# A helical minibinder against a Nocardia DUF2267 protein

The target, a DUF2267 domain-containing protein from Nocardia, possibly one domain of it: MSPTNDPFARAEHTARVWLRRITDDLATDDRAFAYRVLRAWLHAMRDRLDINCALHLSAQLPELLRGIFFEGWVPTDVPVPPELSAFVDQFSREAGVNPDEAAGLIWLVSDALRELLSSGLLEQTCAVFPRDLSDVILGVSTGPFDEQPADMR

The starting minibinder, 73 residues long: SRKERKKERRSEMYIVIYAALRLLRDAPENPDSEAHKAELREVAEMLEEFAKSVHERIRKKLLGLARRLRALL

In silico complex, binder last:
Amino acid sequence: MSPTNDPFARAEHTARVWLRRITDDLATDDRAFAYRVLRAWLHAMRDRLDINCALHLSAQLPELLRGIFFEGWVPTDVPVPPELSAFVDQFSREAGVNPDEAAGLIWLVSDALRELLSSGLLEQTCAVFPRDLSDVILGVSTGPFDEQPADMR
Amino acid sequence: SRKERKKERRSEMYIVIYAALRLLRDAPENPDSEAHKAELREVAEMLEEFAKSVHERIRKKLLGLARRLRALL
């Protein structure tokens, strides 16, 4: 029997593909570090989304990462105010990184995920966030192809 | 140790990326000041130096940021 017909093997393979991409895009070979960073990114995002937005984003994740996305989720407490400093603090504490590293890591994960998720999903997800936070998550938009109106939020 | 030096170098890269994003996001008090222009050049040069030793996908991202910073000079 081909491993591709085993649903657990398929789920593991897909999660490994995504983790490999994140590890590479963080310019490291440390998979455990990349996992902590990815998990922290998912949780910080999840907690700043209303329930429907969180469910919509999660639907684009591989099954194993969707499970990680919902680990420790307390829906009655969300959305947490989407403030840059609190986002960075939560991310840094969970990932175990210096806050000075956090914004760079956050952007690198987002940029990798932009290629793995449906086109435009992250931009739509962040549309309700303050500009200082969305600029860190998505990167500052410039130029004809990167230009996005802020009032689409 | 070699592991510690690799960790420190990638940490520096993440910090420099944020410096670049902040410079692209924030309107400076005086955009023509020599201090501001020196910071733009310094961060762009640091990004370009990191780009020499990373995978192509990251290299393109770092060089993209550096190009955007230099466009502000």

The binder meets the target through its helices 1 and 3. The site combines a hydrophobic patch (target F33, L105, W107 and L108), nearby acids (target D25, E101, D111 and E115) and loops around target A27 and V140. All structures and outcomes here are computed predictions, not measurements.

Each candidate adds mutations to the best design so far and is compared with it.

## K6I and R25E

Does this candidate retain less affinity than the starting design?

Prediction: No, about the same, so the starting design stays. Binder I6 gives up the lysine's salt bridge to target D29. Binder E25 puts a negative charge beside target D135, but adds a hydrogen bond to the target's V140 backbone, while binder R68 loses its own. Gains and losses may cancel.

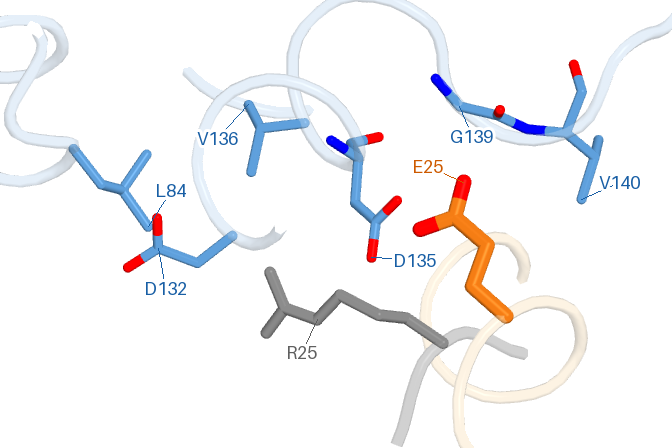
R25E near target D135, G139 and V140, with the old side chain gray, the new one orange and target residues blue. Only one of the repeated predictions is pictured each time, with dashes for its possible hydrogen bonds; some don't hold up in repeat predictions, and the text doesn't count them.

## Y14R and R57L

Are these mutations worth making?

Prediction: Probably not; binding is expected to fall sharply. No reliable bound arrangement emerges, so the new contacts are unknown. Binder Y14 had rested against target F33, L105 and L108 and hydrogen-bonded to the L26 backbone, while binder R57 paired with target D25 and E115. Arginine plausibly suits the greasy patch poorly, and leucine cannot pair with acids.

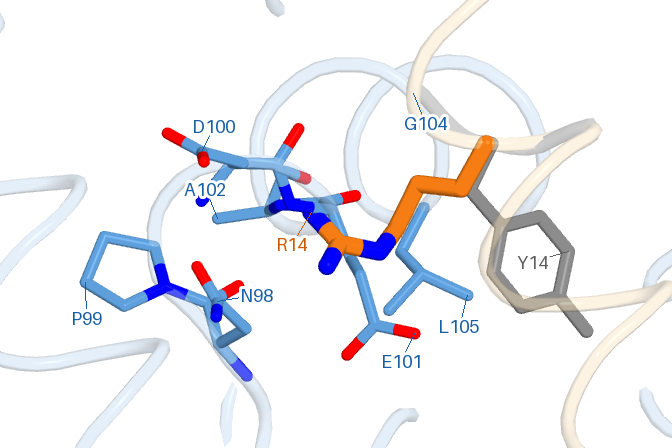
Y14R, laid onto the earlier design's pose, near target E101, G104 and L105.

## L24N and R57W

How do these mutations affect binding?

Prediction: Very unfavourably; modelled binding suffers greatly. Binder N24 still touches target V140, as leucine did. Binder W57 lies against target R21 and hydrogen-bonds to D25, but forms no salt bridges. Binder K6 and K61 also lose their pairings with target D29 and D25, respectively. Weaker charge matching is a plausible cause.

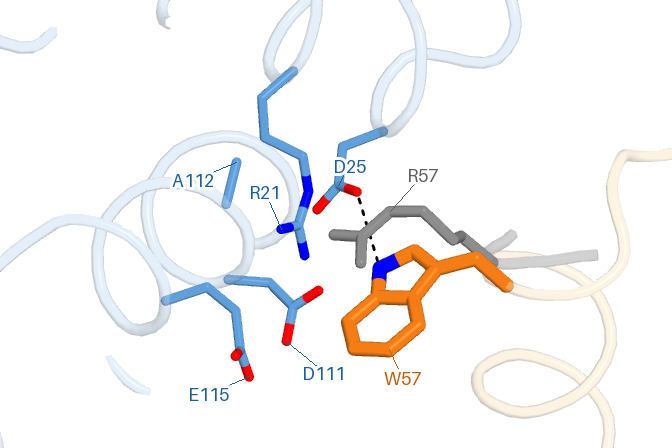
R57W near target R21, D25 and E115.

## Y14I, I17F, L21M and R57T

Does this candidate hold less affinity than the best design so far?

Prediction: Yes, far less. The model cannot place the binder with confidence. Binder Y14, I17 and L21 had together covered the hydrophobic patch, including target W107 and L108. Their replacements are nonpolar but differently shaped, and threonine removes the charge at binder position 57, so either fit or charge could be responsible.

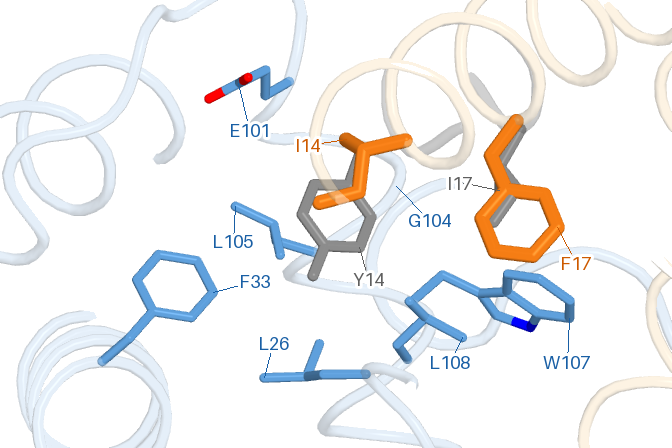
Y14I and I17F near target F33, W107 and L108.

## R10M and L21Y

Would this pair be worth adopting?

Prediction: Probably not; computed binding falls. Binder R10 had hydrogen-bonded to target T28, paired with D30 and leaned on F33, whereas methionine touches only target A27. Binder Y21 adds a hydrogen bond to target W107 and reaches V136, G139 and V140, but binder L24 loses V140. The extra aromatic contact apparently cannot offset the losses.

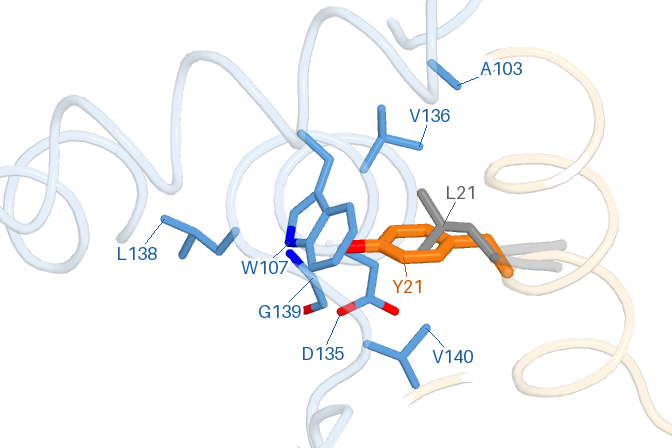
L21Y near target W107, V136, G139 and V140.

## R10Y and K61N

What is the effect of these mutations on binding?

Prediction: Strongly unfavourable; binding is expected to drop a long way. Binder Y10, like methionine, settles for target A27. Binder N61 stays against target W107 and hydrogen-bonds to D111, but lacks the lysine's salt bridges to target D25 and D111. Removing positive charges that face acids probably explains the decline.

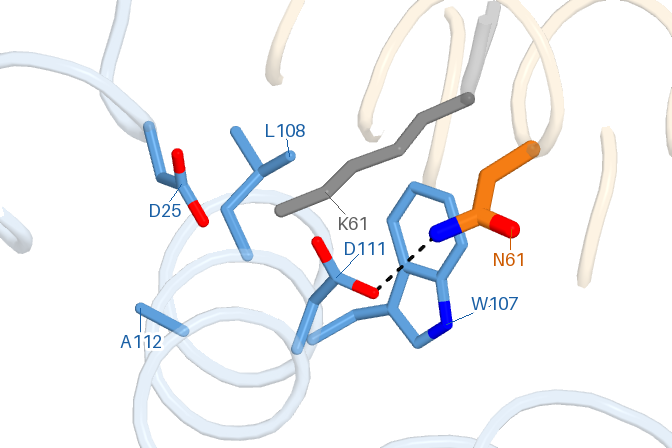
K61N near target D25, W107 and D111.

## R25M and H55N

Does this candidate retain less affinity than the best design so far?

Prediction: No, it holds more and becomes the best design so far. Binder R25 had rested on target D135 without a salt bridge; methionine spreads across target D132, D135 and V136. In the binder's loop, H55 only grazed target D24, whereas asparagine hydrogen-bonds to its backbone. Either improvement in fit could account for the gain, and both mutations carry forward.

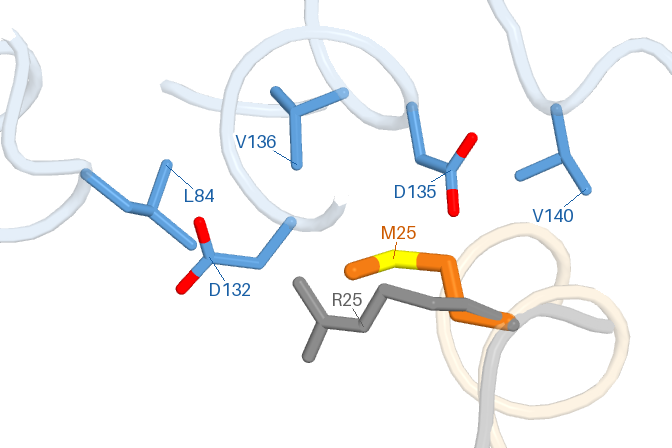
R25M near target D132, D135 and V136.

## Y18F, R57N, L65Y and R67L

Is this set worth taking up?

Prediction: Probably not; weaker binding is predicted. Binder F18 keeps the contact with target A103, Y65 adds a hydrogen bond to the target's V140 backbone, and L67 drops only faint contacts. However, binder N57 hardly reaches target D25 and E115, and binder L21 leaves target W107. Those losses seem the likeliest causes.

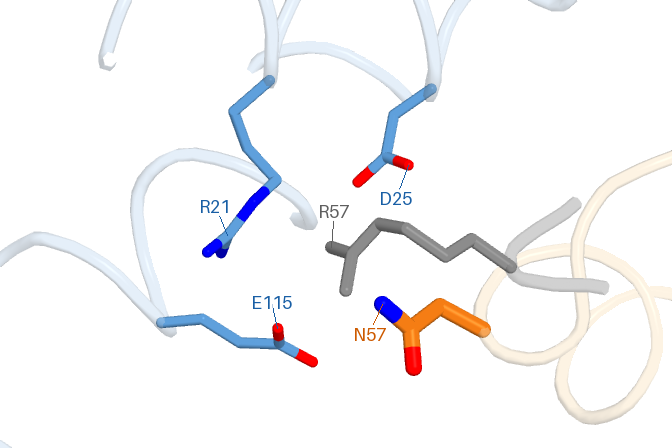
R57N near target R21, D25 and E115.

## R57K, I58V, R67K and R68M

How does binding respond to these mutations?

Prediction: Unfavourably; modelled binding suffers. Binder K57 keeps the salt bridges to target D25 and E115, though it no longer lies against target R21. Binder V58 preserves isoleucine's contacts, and K67 gains a pairing with target D146. Binder M68 cannot make arginine's hydrogen bonds to the target's G139 and V140 backbone. Keeping a positive charge at position 57 is not enough in this combination.

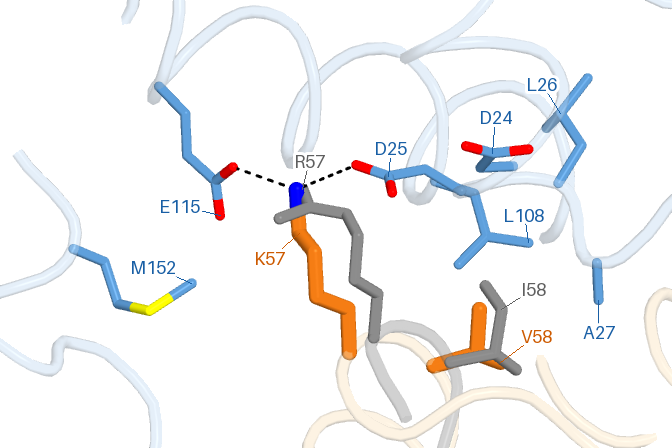
R57K and I58V near target D25, A27 and E115.

## R57Q and K61R

Is this candidate left with less affinity than the best design so far?

Prediction: Yes, it retains less. Binder Q57 merely brushes target R21 and D25. Binder R61 keeps target W107 and D111, but switches a salt bridge from target D25 to E115. Neither position now pairs with D25, which may be the cost.

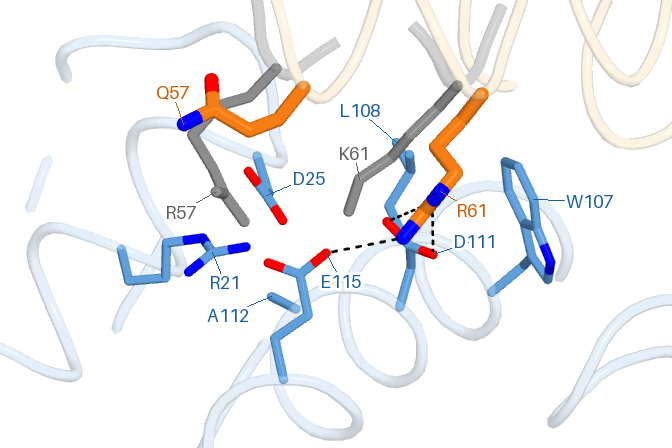
K61R and R57Q near target D25, W107, D111 and E115.

## K6R, R10Y, M13L and R57E

Are these changes worth making together?

Prediction: Probably not; a large fall in binding is predicted. Binder E57 faces target D25 and E115 with their own charge, presumably turning attraction into repulsion. Binder Y10 loses the hydrogen bond to target T28 and the contact with F33. Binder L13 draws back from target A27, and R6 finds no lasting partner.

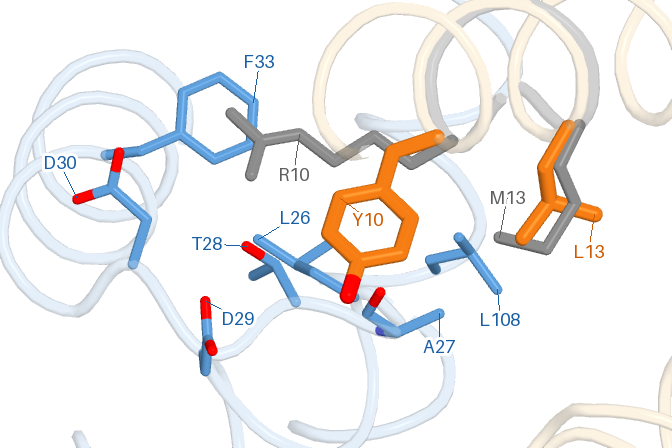
R10Y and M13L near target A27, T28 and F33.

## Y18G, D26H, I58A and R68Q

What do these mutations do to binding?

Prediction: They are favourable; computed binding improves, and this becomes the best design so far. Binder G18 largely gives up target A103, and H26 replaces an acid near target D135. Binder A58 keeps target A27 but releases D25, while binder V54 gains A27 and N55 settles against target D24. Binder Q68 moves the backbone hydrogen bonding to target S141. Less bulk may let the binder's loop sit closer, but no mutation is tested alone, and all carry forward.

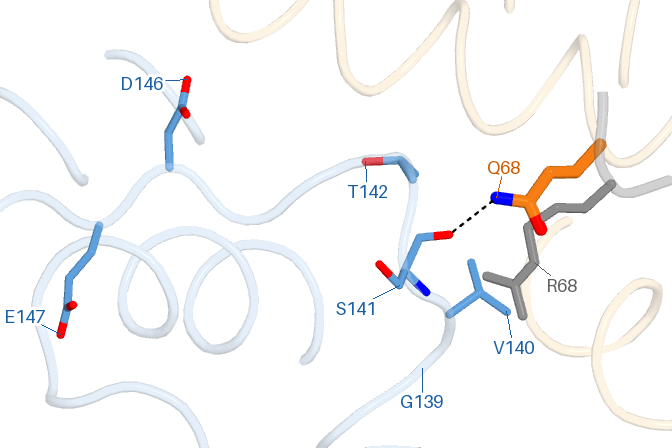
R68Q near target G139, V140 and S141.

## R10Y, L21S, N55Y and A58F

Does this candidate keep less affinity than the best design so far?

Prediction: Yes, much less. Binder Y10 forfeits the polar links to target T28 and D30, S21 no longer reaches target W107, and Y55 loses the hydrogen bond to the target's D24 backbone. Binder F58 adds contact with target D25 and L108, but binder V54 loses target A27, possibly through crowding.

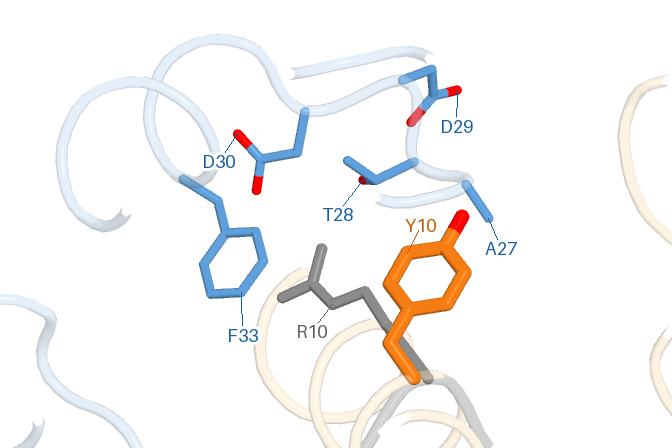
R10Y near target A27, T28, D30 and F33.

## E12M and L21I

Is there anything to gain from this pair?

Prediction: Not for binding; little change is expected, so neither is kept. Binder position 12 has no stable target contact with either side chain. Binder I21 keeps target W107 and adds G139, suggesting that a similarly sized hydrophobic residue can do leucine's job.

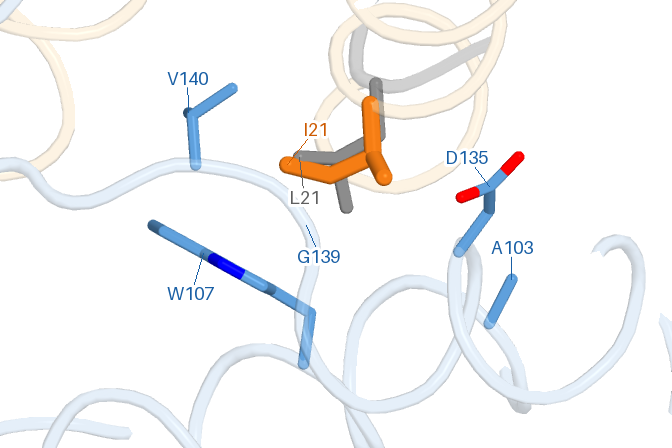
L21I near target W107 and G139.

## A58H and Q68F

How would you describe the effect on binding?

Prediction: Unfavourable; modelled binding weakens. Binder H58 gains a hydrogen bond to the target's D25 backbone and contact with L108, but binder N55 and R57 stop resting on target D24 and R21, respectively. Binder F68 trades the hydrogen bond to target S141 for contact with V140. Crowding, the lost bond or both may be responsible.

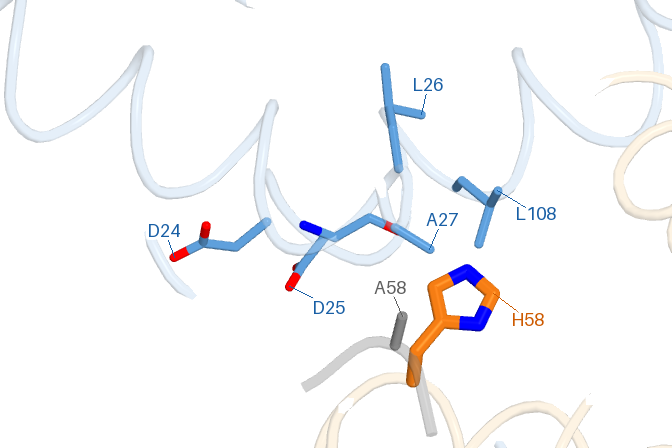
A58H near target D25, A27 and L108.

## K6R and I15V

Does this candidate retain less affinity than the best design so far?

Prediction: No, about the same, and neither mutation is kept. Binder R6 loses the salt bridge to target D29, which again appears dispensable. Binder V15, though smaller than isoleucine, still lies against target D100 and E101.

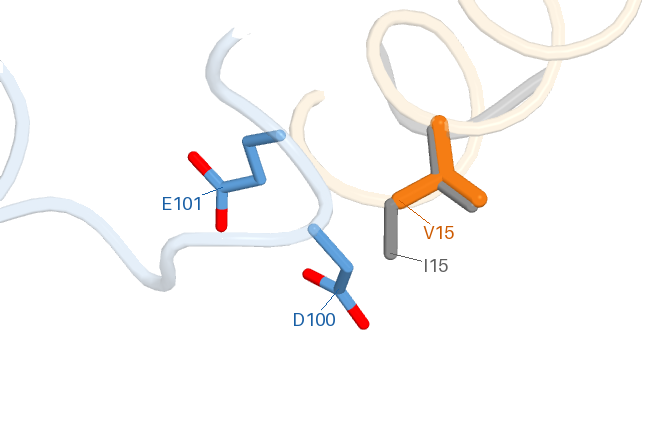
I15V near target D100 and E101.

## What this target wants

The best design overall carries Y18G, R25M, D26H, H55N, I58A and R68Q. It is predicted to bind better than the start, with a confidently modelled interface.

Its sequence: SRKERKKERRSEMYIVIGAALRLLMHAPENPDSEAHKAELREVAEMLEEFAKSVNERARKKLLGLARQLRALL

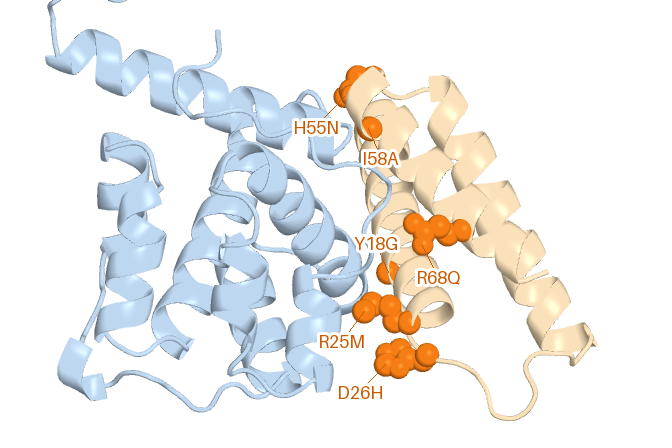
The final complex, with the target pale blue, the binder pale orange and side chains that differ from the start as orange spheres.

Mutations always came in groups, so preferences at single positions are inferences. The predictions favour a hydrophobic centre, with binder Y14, I17 and leucine or isoleucine at 21 covering the patch around target F33, W107 and L108.

Around it, they favour long, positive side chains: binder R10 for target T28 and D30, R57 for target D25 and E115, and K61 for target D25 and D111. Every candidate that replaces one of these is predicted to bind worse, even with lysine and arginine exchanged.

At the edges, they favour methionine at binder position 25, a small residue at 58, and hydrogen-bond donors at 55 and 68 for the target's backbone. Binder positions 6, 12 and 15 seem tolerant, and 18 can do without its ring. The predictions argue against replacing binder Y14, a small polar residue at 21, a ring at 58, and an acid or neutral residue at 57.